Student: How does a binder grip a site where an exposed tryptophan and proline sit among charged side chains? It has to cover the greasy patch while giving those charges suitable partners. The target is a glutaredoxin from Actinomycetes, and the binder is an 87-residue miniprotein.

The target sequence is: MHDNDSDARVDRLTVYGASWCPDVRRSRALLDRTGIDYDYVDVEADSAAEERVRALQNGARRIPTLLWPDGSHLVEPSDDELSARLV

The starting binder is: MNGSVIVKKKFPKLEVIIEDKKKRYRVIADLGYSLLLKRIAKKIVARMVIYWLAGEFDSVEEIAKYLVNKLESDGIKVSVEEENLSQ

Computed backbone of the complex, before any changes:
């Protein structure tokens, strides 16, 4: 027992990305079409966000990375993978 | 965006030169003698070219960032050389 690491959970779906990445824009466009509220975090502007992205993927920094409040995440999903998660 | 992209295959390396009037980026991917990494790198470069032709990148820096992120995320060792072309 004794996790001093509280799980850093998000209050709602969060997309980690950067403005230069077309894959991030594509996933955001899908989310926008569905009307789901989500947060967007620029990993180049927020070092804690970059560290979280790396922690989720063994040190890599693949974007987009999407994190749900239940702690599950997707890394660089296709539109099909993202759509399937949203149902 | 005004610029050019030149891809040079000097196995075991792949070199992508991305430049405009002011800056040149030289992205060097070390493929070893791995046919799998060669195929992966080719797909990443092809997708970058598709995005570039579709107008998805605003600068040569964005293209370089995209390539580095995607190549490294698939385990390819990448180095980047930046040169200011001073004019």
């Amino acid at each position: 027992m004794h996790d001093n690491d509280s799980d850093a959970r998000v209050d709602r779906l969060t997309v980690y990305g950067a403005s230069w990445c077309p894959d991030v824009r594509r996933s955001r466009a899908l989310l926008d079409r569905t009307g789901i509220d989500y947060d967007y975090v620029d990993v180049e502007a927020d070092s804690a966000a970059e560290e979280r992205v790396r922690a989720l993927q063994n040190g890599a920094r693949r974007i987009p990375t999407l994190l749900w409040p239940d702690g599950s995440h997707l890394v660089e999903p296709s539109d099909d993978e993202l759509s399937a998660r949203l149902v | 965006m005004n610029g050019s992209v030149i891809v040079k295959k000097k196995f075991p390396k792949l070199e992508v030169i991305i430049e405009d009037k002011k800056k040149r980026y030289r992205v060097i991917a070390d493929l070893g003698y791995s046919l799998l990494l060669k195929r992966i790198a080719k797909k990443i470069v092809a997708r970058m070219v598709i995005y570039w032709l579709a107008g998805e990148f605003d600068s040569v820096e964005e293209i370089a960032k995209y390539l580095v992120n995607k190549l490294e995320s698939d385990g390819i060792k990448v180095s980047v050389e930046e040169e200011n072309l001073s004019q």

Tutor: Every structure and binding outcome here is computed, and none is measured. In the starting model, binder Y51 in helix 1 and E56 and F57 in the following loop gather around target P22. From helix 2, E62, K65, Y66 and N69 lie against target W20, while K70 pairs with target D23 and E76, and D74 with target R62. Each step is compared with the best design so far, the parent sequence.

Student: Say what S73→E, in helix 2, does to the interaction with the target.

Tutor: It loosens the predicted interaction, so the parent sequence stays. Glutamate keeps serine's packing and backbone hydrogen bond with target R62, but brings a negative charge near target E76. Repulsion is a plausible cause, and binder N69 also loses its hydrogen bond to the backbone of target R61.

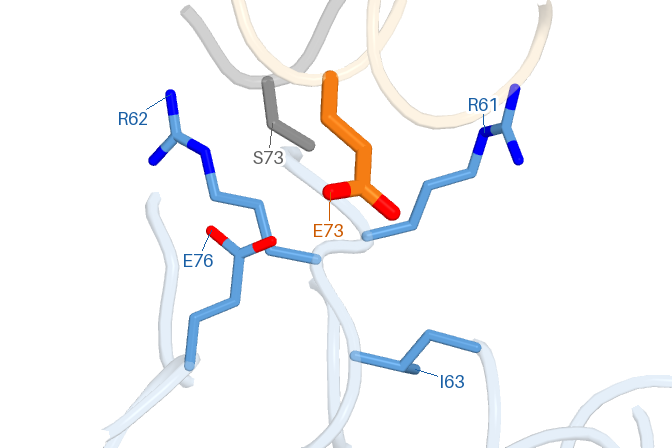
S73→E, with the old side chain gray, the new one orange, and target R61, R62, I63 and E76 blue. In every panel, a dashed line is a polar contact in that particular model; some don't hold up in repeat predictions, and the text doesn't count them.

Student: Is binding better after F57→Y in the loop, or not?

Tutor: It's predicted to be worse, and F57 stays. Either ring rests on target P22, and binder Y51 even gains a hydrogen bond to target R26. The contacts don't explain the cost of the added hydroxyl.

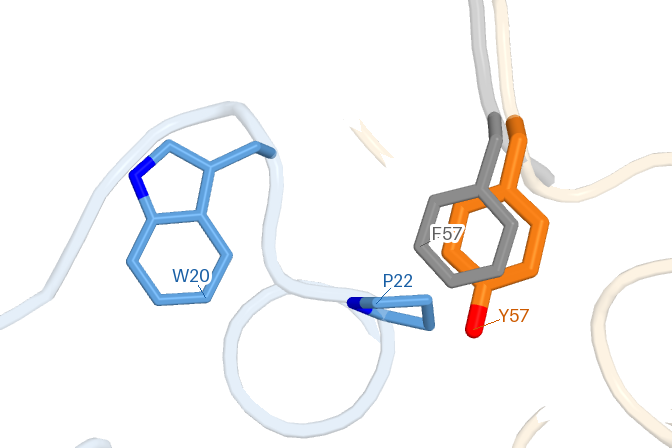
F57→Y beside target W20 and P22.

Student: In what direction, if any, would E56→Y, Y66→R, S73→W and D74→P together move binding?

Tutor: Far downward in the prediction. In the parent sequence, E56 pairs with target R25, Y66 covers target W20, C21 and P22, and S73 and D74 hold target R62. The variant cannot be placed reliably on the target. Proline may disturb helix 2, but no single mutation can be blamed.

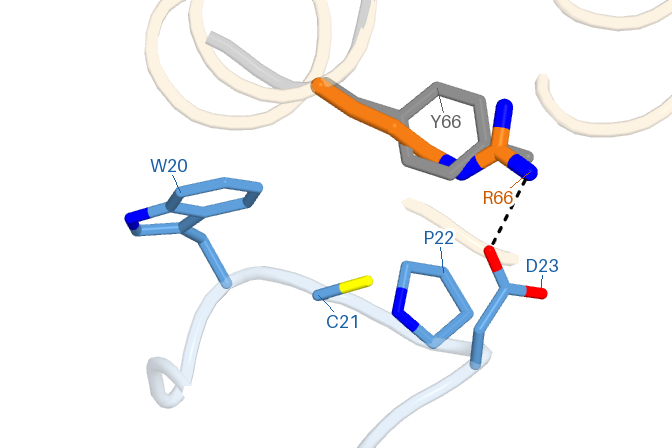
Y66→R beside target W20, C21, P22 and D23.

Student: What do E56→D, F57→D, E62→P and K65→R do to the interaction?

Tutor: They are predicted to loosen it greatly, leaving no trustworthy bound arrangement. The original loop residues touch target P22, and the original helix residues flank target W20. A charge replacing a greasy ring and a proline within a helix are both suspects, though this step doesn't separate them.

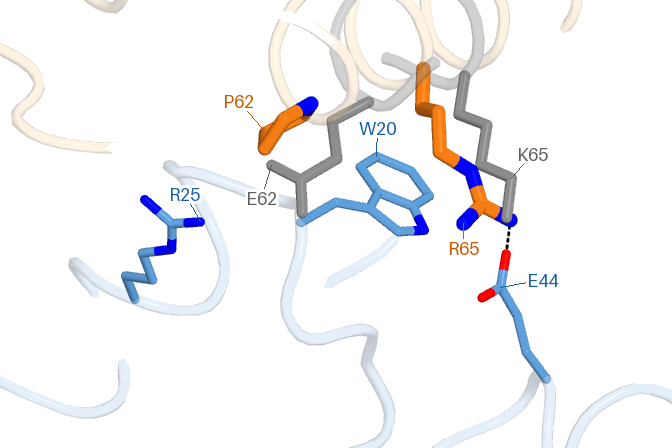
K65→R and E62→P near target W20, R25 and E44.

Student: Is binding better after Y51→M, E62→V, S73→Y and D74→Q?

Tutor: No, the modelled binding is far worse, and the starting design is still the parent sequence. Methionine cannot reproduce Y51's hydrogen bond to target D23, and glutamine lacks the charge for D74's salt bridge to target R62. Those are possible reasons only, since the new complex is too uncertain to read.

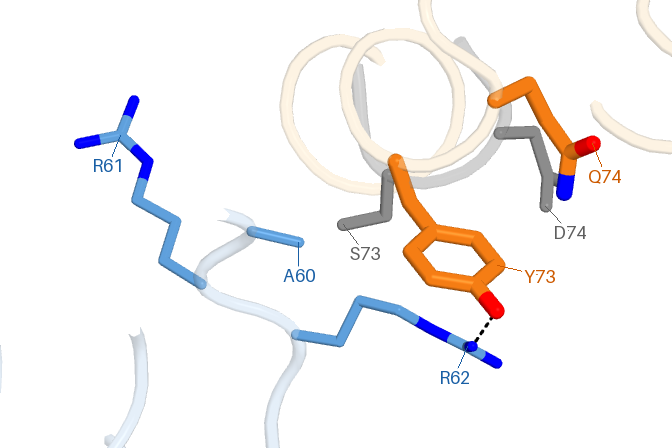
S73→Y and D74→Q near target A60, R61 and R62.

Student: Which way, if any, would D58→Y in the loop move binding?

Tutor: Upward, as computed, and Y58 joins the parent sequence. Aspartate has no lasting contact with the target, whereas tyrosine just grazes target R25, and binder K65 now leans against target E44. These small additions may explain only part of the gain.

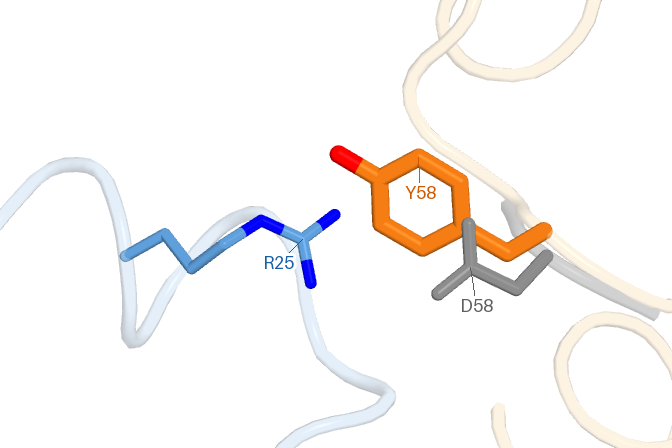
D58→Y beside target R25.

Student: Say what E72→G, in helix 2, does to the interaction.

Tutor: Nothing notable; the predicted interaction holds, and the parent sequence keeps E72. Glycine gives up a salt bridge to target R61, and binder K65 loses its packing against target E44. That bridge seems to be worth little, as is common where water competes for exposed charges.

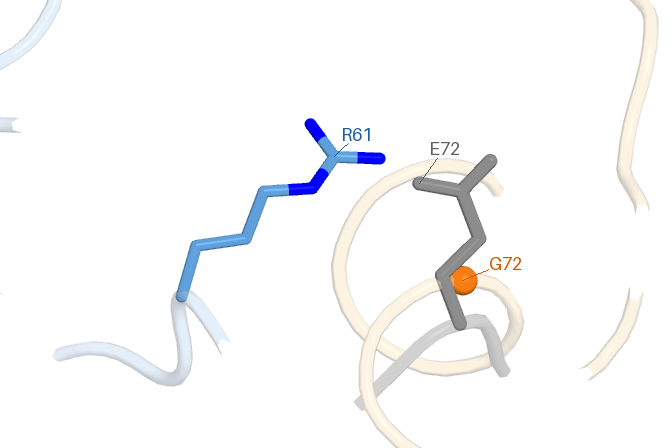
E72→G beside target R61.

Student: Is binding better after Y66→W, in the same helix, or not?

Tutor: Better, yes, by a large predicted margin, so W66 is carried forward. In the parent sequence, tyrosine lies against target W20 and P22. Tryptophan keeps both, reaches target C21 and forms a hydrogen bond to target D23. Its broad ring probably suits this spot because it covers nonpolar surface while offering an NH to the neighbouring carboxylate. Around target R25, binder Y58 settles in, and the salt bridge passes from binder E56 to E62.

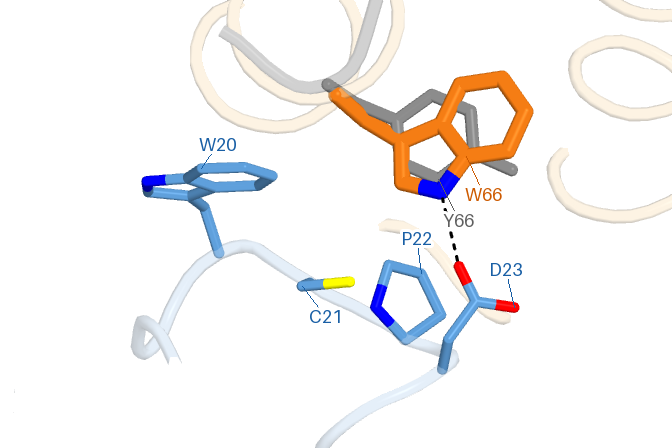
Y66→W beside target W20, C21, P22 and D23.

Student: In what direction would K8→Y, L14→I, W52→F and L53→R move binding?

Tutor: Upward in the model, and all four enter the parent sequence. Positions 8 and 14 lie in strands 1 and 2, and 52 and 53 in helix 1. None keeps steady contact with the target before or after, so the contacts offer no explanation. An effect on the binder's own fold is possible, but no mutation can be credited individually.

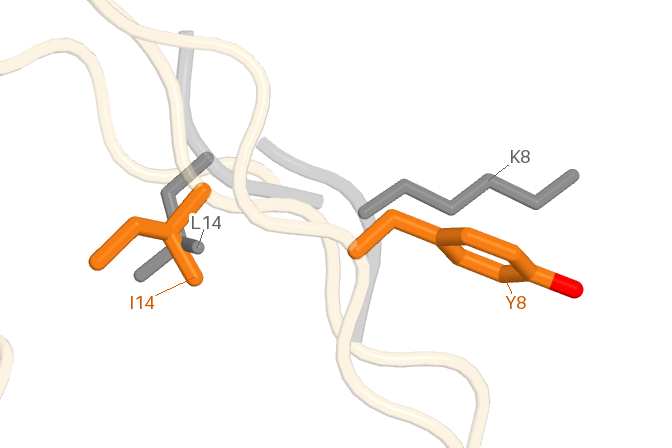
K8→Y and L14→I, with no target residue near enough to be drawn.

Student: What do Y58→W, W66→I, V68→Y and E72→Y do to the interaction?

Tutor: They loosen it sharply in the prediction and are not kept. Beforehand, Y58 rests on target R25 and W66 spans target W20 to D23, while V68 and E72 have no steady partner on the target. Afterwards, the binder has no dependable placement. Losing the large ring at 66 could matter, but the other mutations may too.

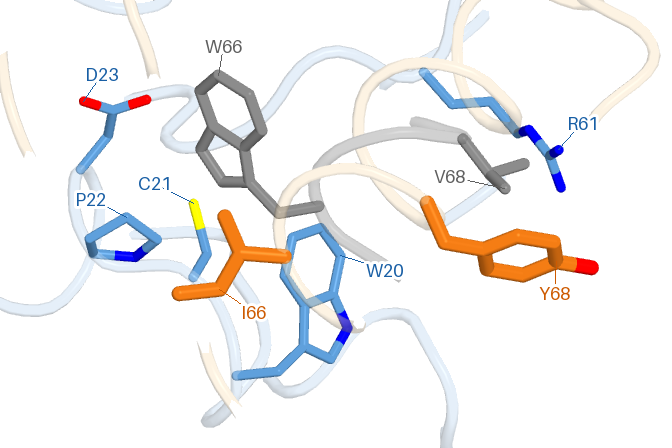
W66→I and V68→Y near target W20, C21, P22, D23 and R61.

Student: Is binding better after E62→V alone, in helix 2?

Tutor: No, it's expected to be far worse. Valine still touches target W20 but cannot form the salt bridge to target R25. Binder W66 also slips off target P22, and N69 off target W20. Binder E56 regains its bridge to target R25, and Y58 adds a hydrogen bond to that arginine and contact with target W20, yet these apparently don't compensate.

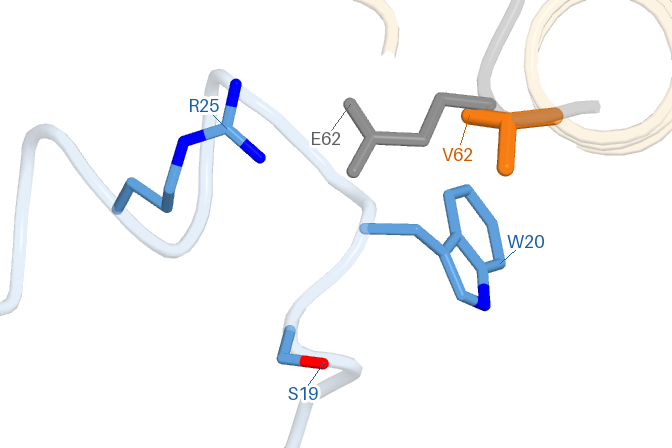
E62→V beside target S19, W20 and R25.

Student: Where would Y51→H, F57→I, E62→L and V68→A move binding?

Tutor: Steeply downward, as modelled, with no credible docking to inspect. The set replaces Y51 and F57 around target P22 and removes the charge of E62 that pairs with target R25, while V68 has no steady contact to lose. Several supports may fail at once, so their shares are unknown.

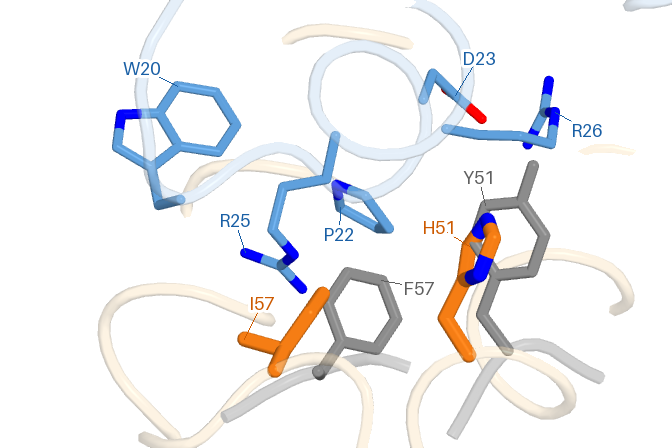
Y51→H and F57→I near target W20, P22, D23, R25 and R26.

Student: Say what Y51→R, in helix 1, does to the interaction.

Tutor: It loosens the computed interaction, so Y51 stays. Tyrosine lies against target P22 and D23 and hydrogen-bonds to target D23 and R26. Arginine trades all that for a salt bridge to target D23, with its charge close to the positive target R26. Binder E56 loses contact with target P22 as well. A neutral hydroxyl, able to donate and accept hydrogen bonds, probably fits better between opposite charges.

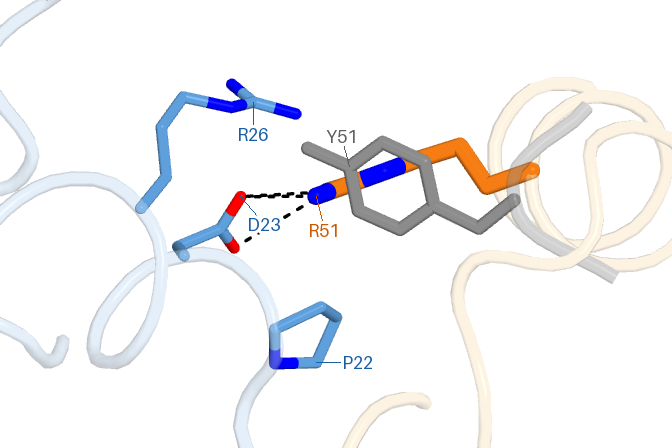
Y51→R beside target P22, D23 and R26.

Student: Is binding better after W66→V, or not?

Tutor: Predicted binding is far worse. Valine reaches only target W20, giving up target C21 and P22 and the hydrogen bond to target D23. Together with the tyrosine comparison, this suggests that the position rewards a large ring with a well-placed donor, and that being greasy isn't enough.

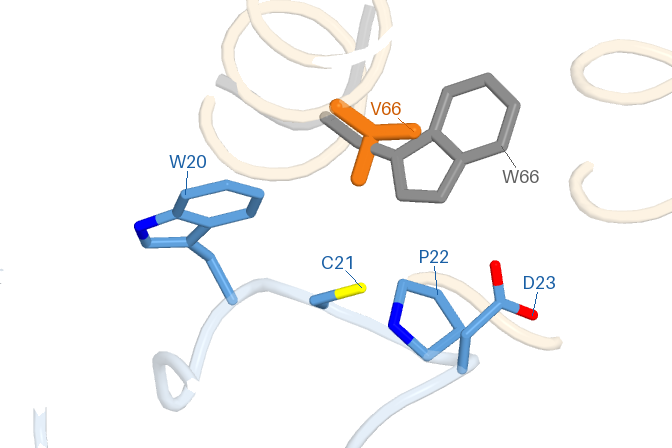
W66→V beside target W20, C21, P22 and D23.

Student: In what direction, if any, would F57→M move binding?

Tutor: Far downward, by prediction. Methionine touches target P22 as phenylalanine does, and binder S73 gains a hydrogen bond to the backbone of target R62, so the contacts don't account for the drop. Since tyrosine also fares worse, the loop may need a rigid ring with no polar tip.

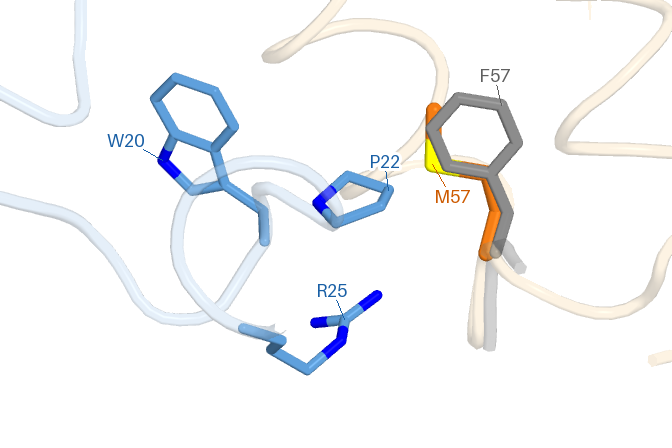
F57→M beside target W20, P22 and R25.

Student: What does E62→D do to the interaction?

Tutor: Nothing notable; the modelled interaction holds, and E62 remains. Aspartate stays against target W20 but loses the salt bridge to target R25, which picks up a hydrogen bond from binder Y58. Valine loses that same bridge and fares far worse, so the bridge alone can't explain its result. A polar, acidic side chain that leaves the neighbouring contacts intact may be what counts.

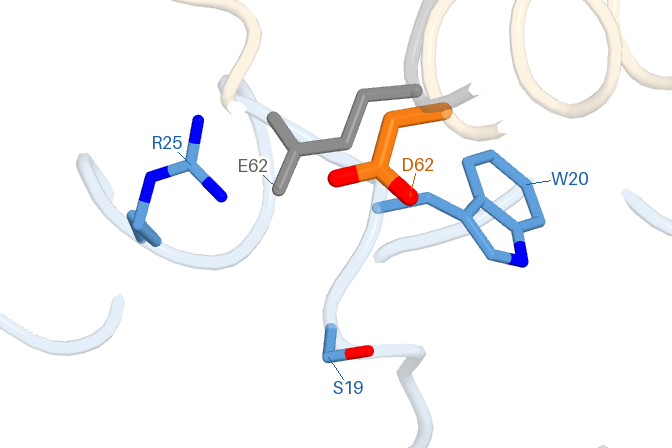
E62→D beside target S19, W20 and R25.

Student: Is binding better after D74→E, in helix 2?

Tutor: Not better; the prediction is about unchanged, and D74 stays. Both acids form a salt bridge with target R62, whose long, flexible side chain can probably accommodate the difference in reach.

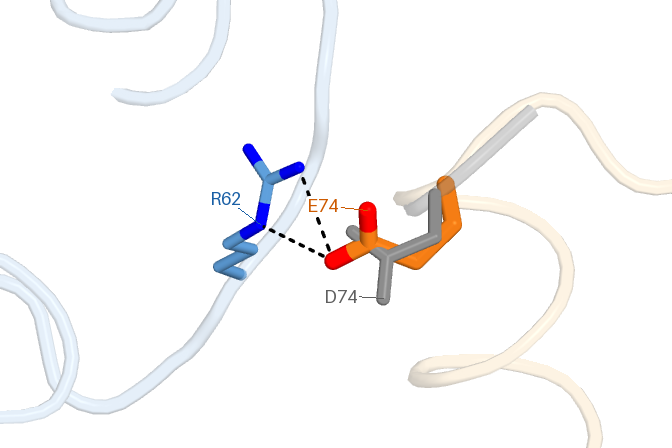
D74→E beside target R62.

Student: Which way would Y58→Q, E62→K, K65→F and N69→P move binding?

Tutor: A long way downward in the model. Q58 shifts from target R25 to W20. K62 and F65 still touch target W20, but the salt bridges from those positions to target R25 and E44 vanish, although binder E56 pairs with R25 again. P69 only brushes target R61, lacking asparagine's hydrogen bond to its backbone and the contact with target W20. Binder K70 also loses its hydrogen bond to the backbone of target I63. The combined loss of polar contacts may be responsible, perhaps with strain from proline in helix 2.

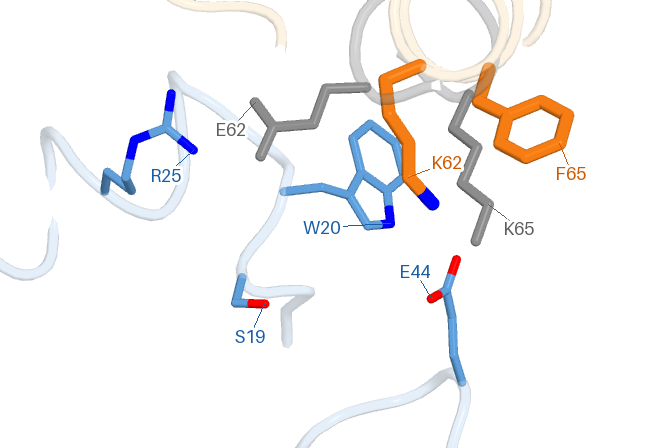
E62→K and K65→F near target S19, W20, R25 and E44.

Student: Which design comes out best overall?

Tutor: The one carrying D58→Y, Y66→W and the group K8→Y, L14→I, W52→F and L53→R. It is predicted to bind far better than the start, and its interface is modelled with confidence.

Its sequence is: MNGSVIVYKKFPKIEVIIEDKKKRYRVIADLGYSLLLKRIAKKIVARMVIYFRAGEFYSVEEIAKWLVNKLESDGIKVSVEEENLSQ

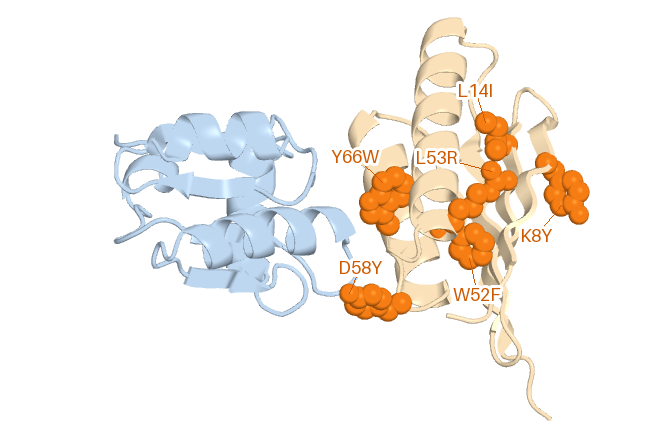
The whole final complex, with the target pale blue, the binder pale orange, and side chains that differ from the start as orange spheres.

Student: So what does this target want from a binder?

Tutor: The predictions favor an aromatic centre with matching polar groups around it. Tryptophan at binder position 66 covers target W20, C21 and P22 while bonding to target D23. Phenylalanine at 57 and tyrosine at 51 close around target P22, with the tyrosine hydroxyl serving target D23 and R26. Tyrosine at 58 lies against target R25.

Along helix 2, the favored design has acids at 62 and 74, where either length is tolerated. It keeps K65 for target E44, K70 for target D23, E76 and the I63 backbone, and N69 for target W20 and the R61 backbone, though none of those three is varied alone. The charge at 72 appears dispensable.

The predictions disfavor valine at 62 or 66, tyrosine or methionine at 57, a positive charge at 51 beside target R26, and a negative one at 73 beside target E76. They also suggest caution with prolines in helix 2 and with replacing several interface residues at once, although the prolines appear only within such groups.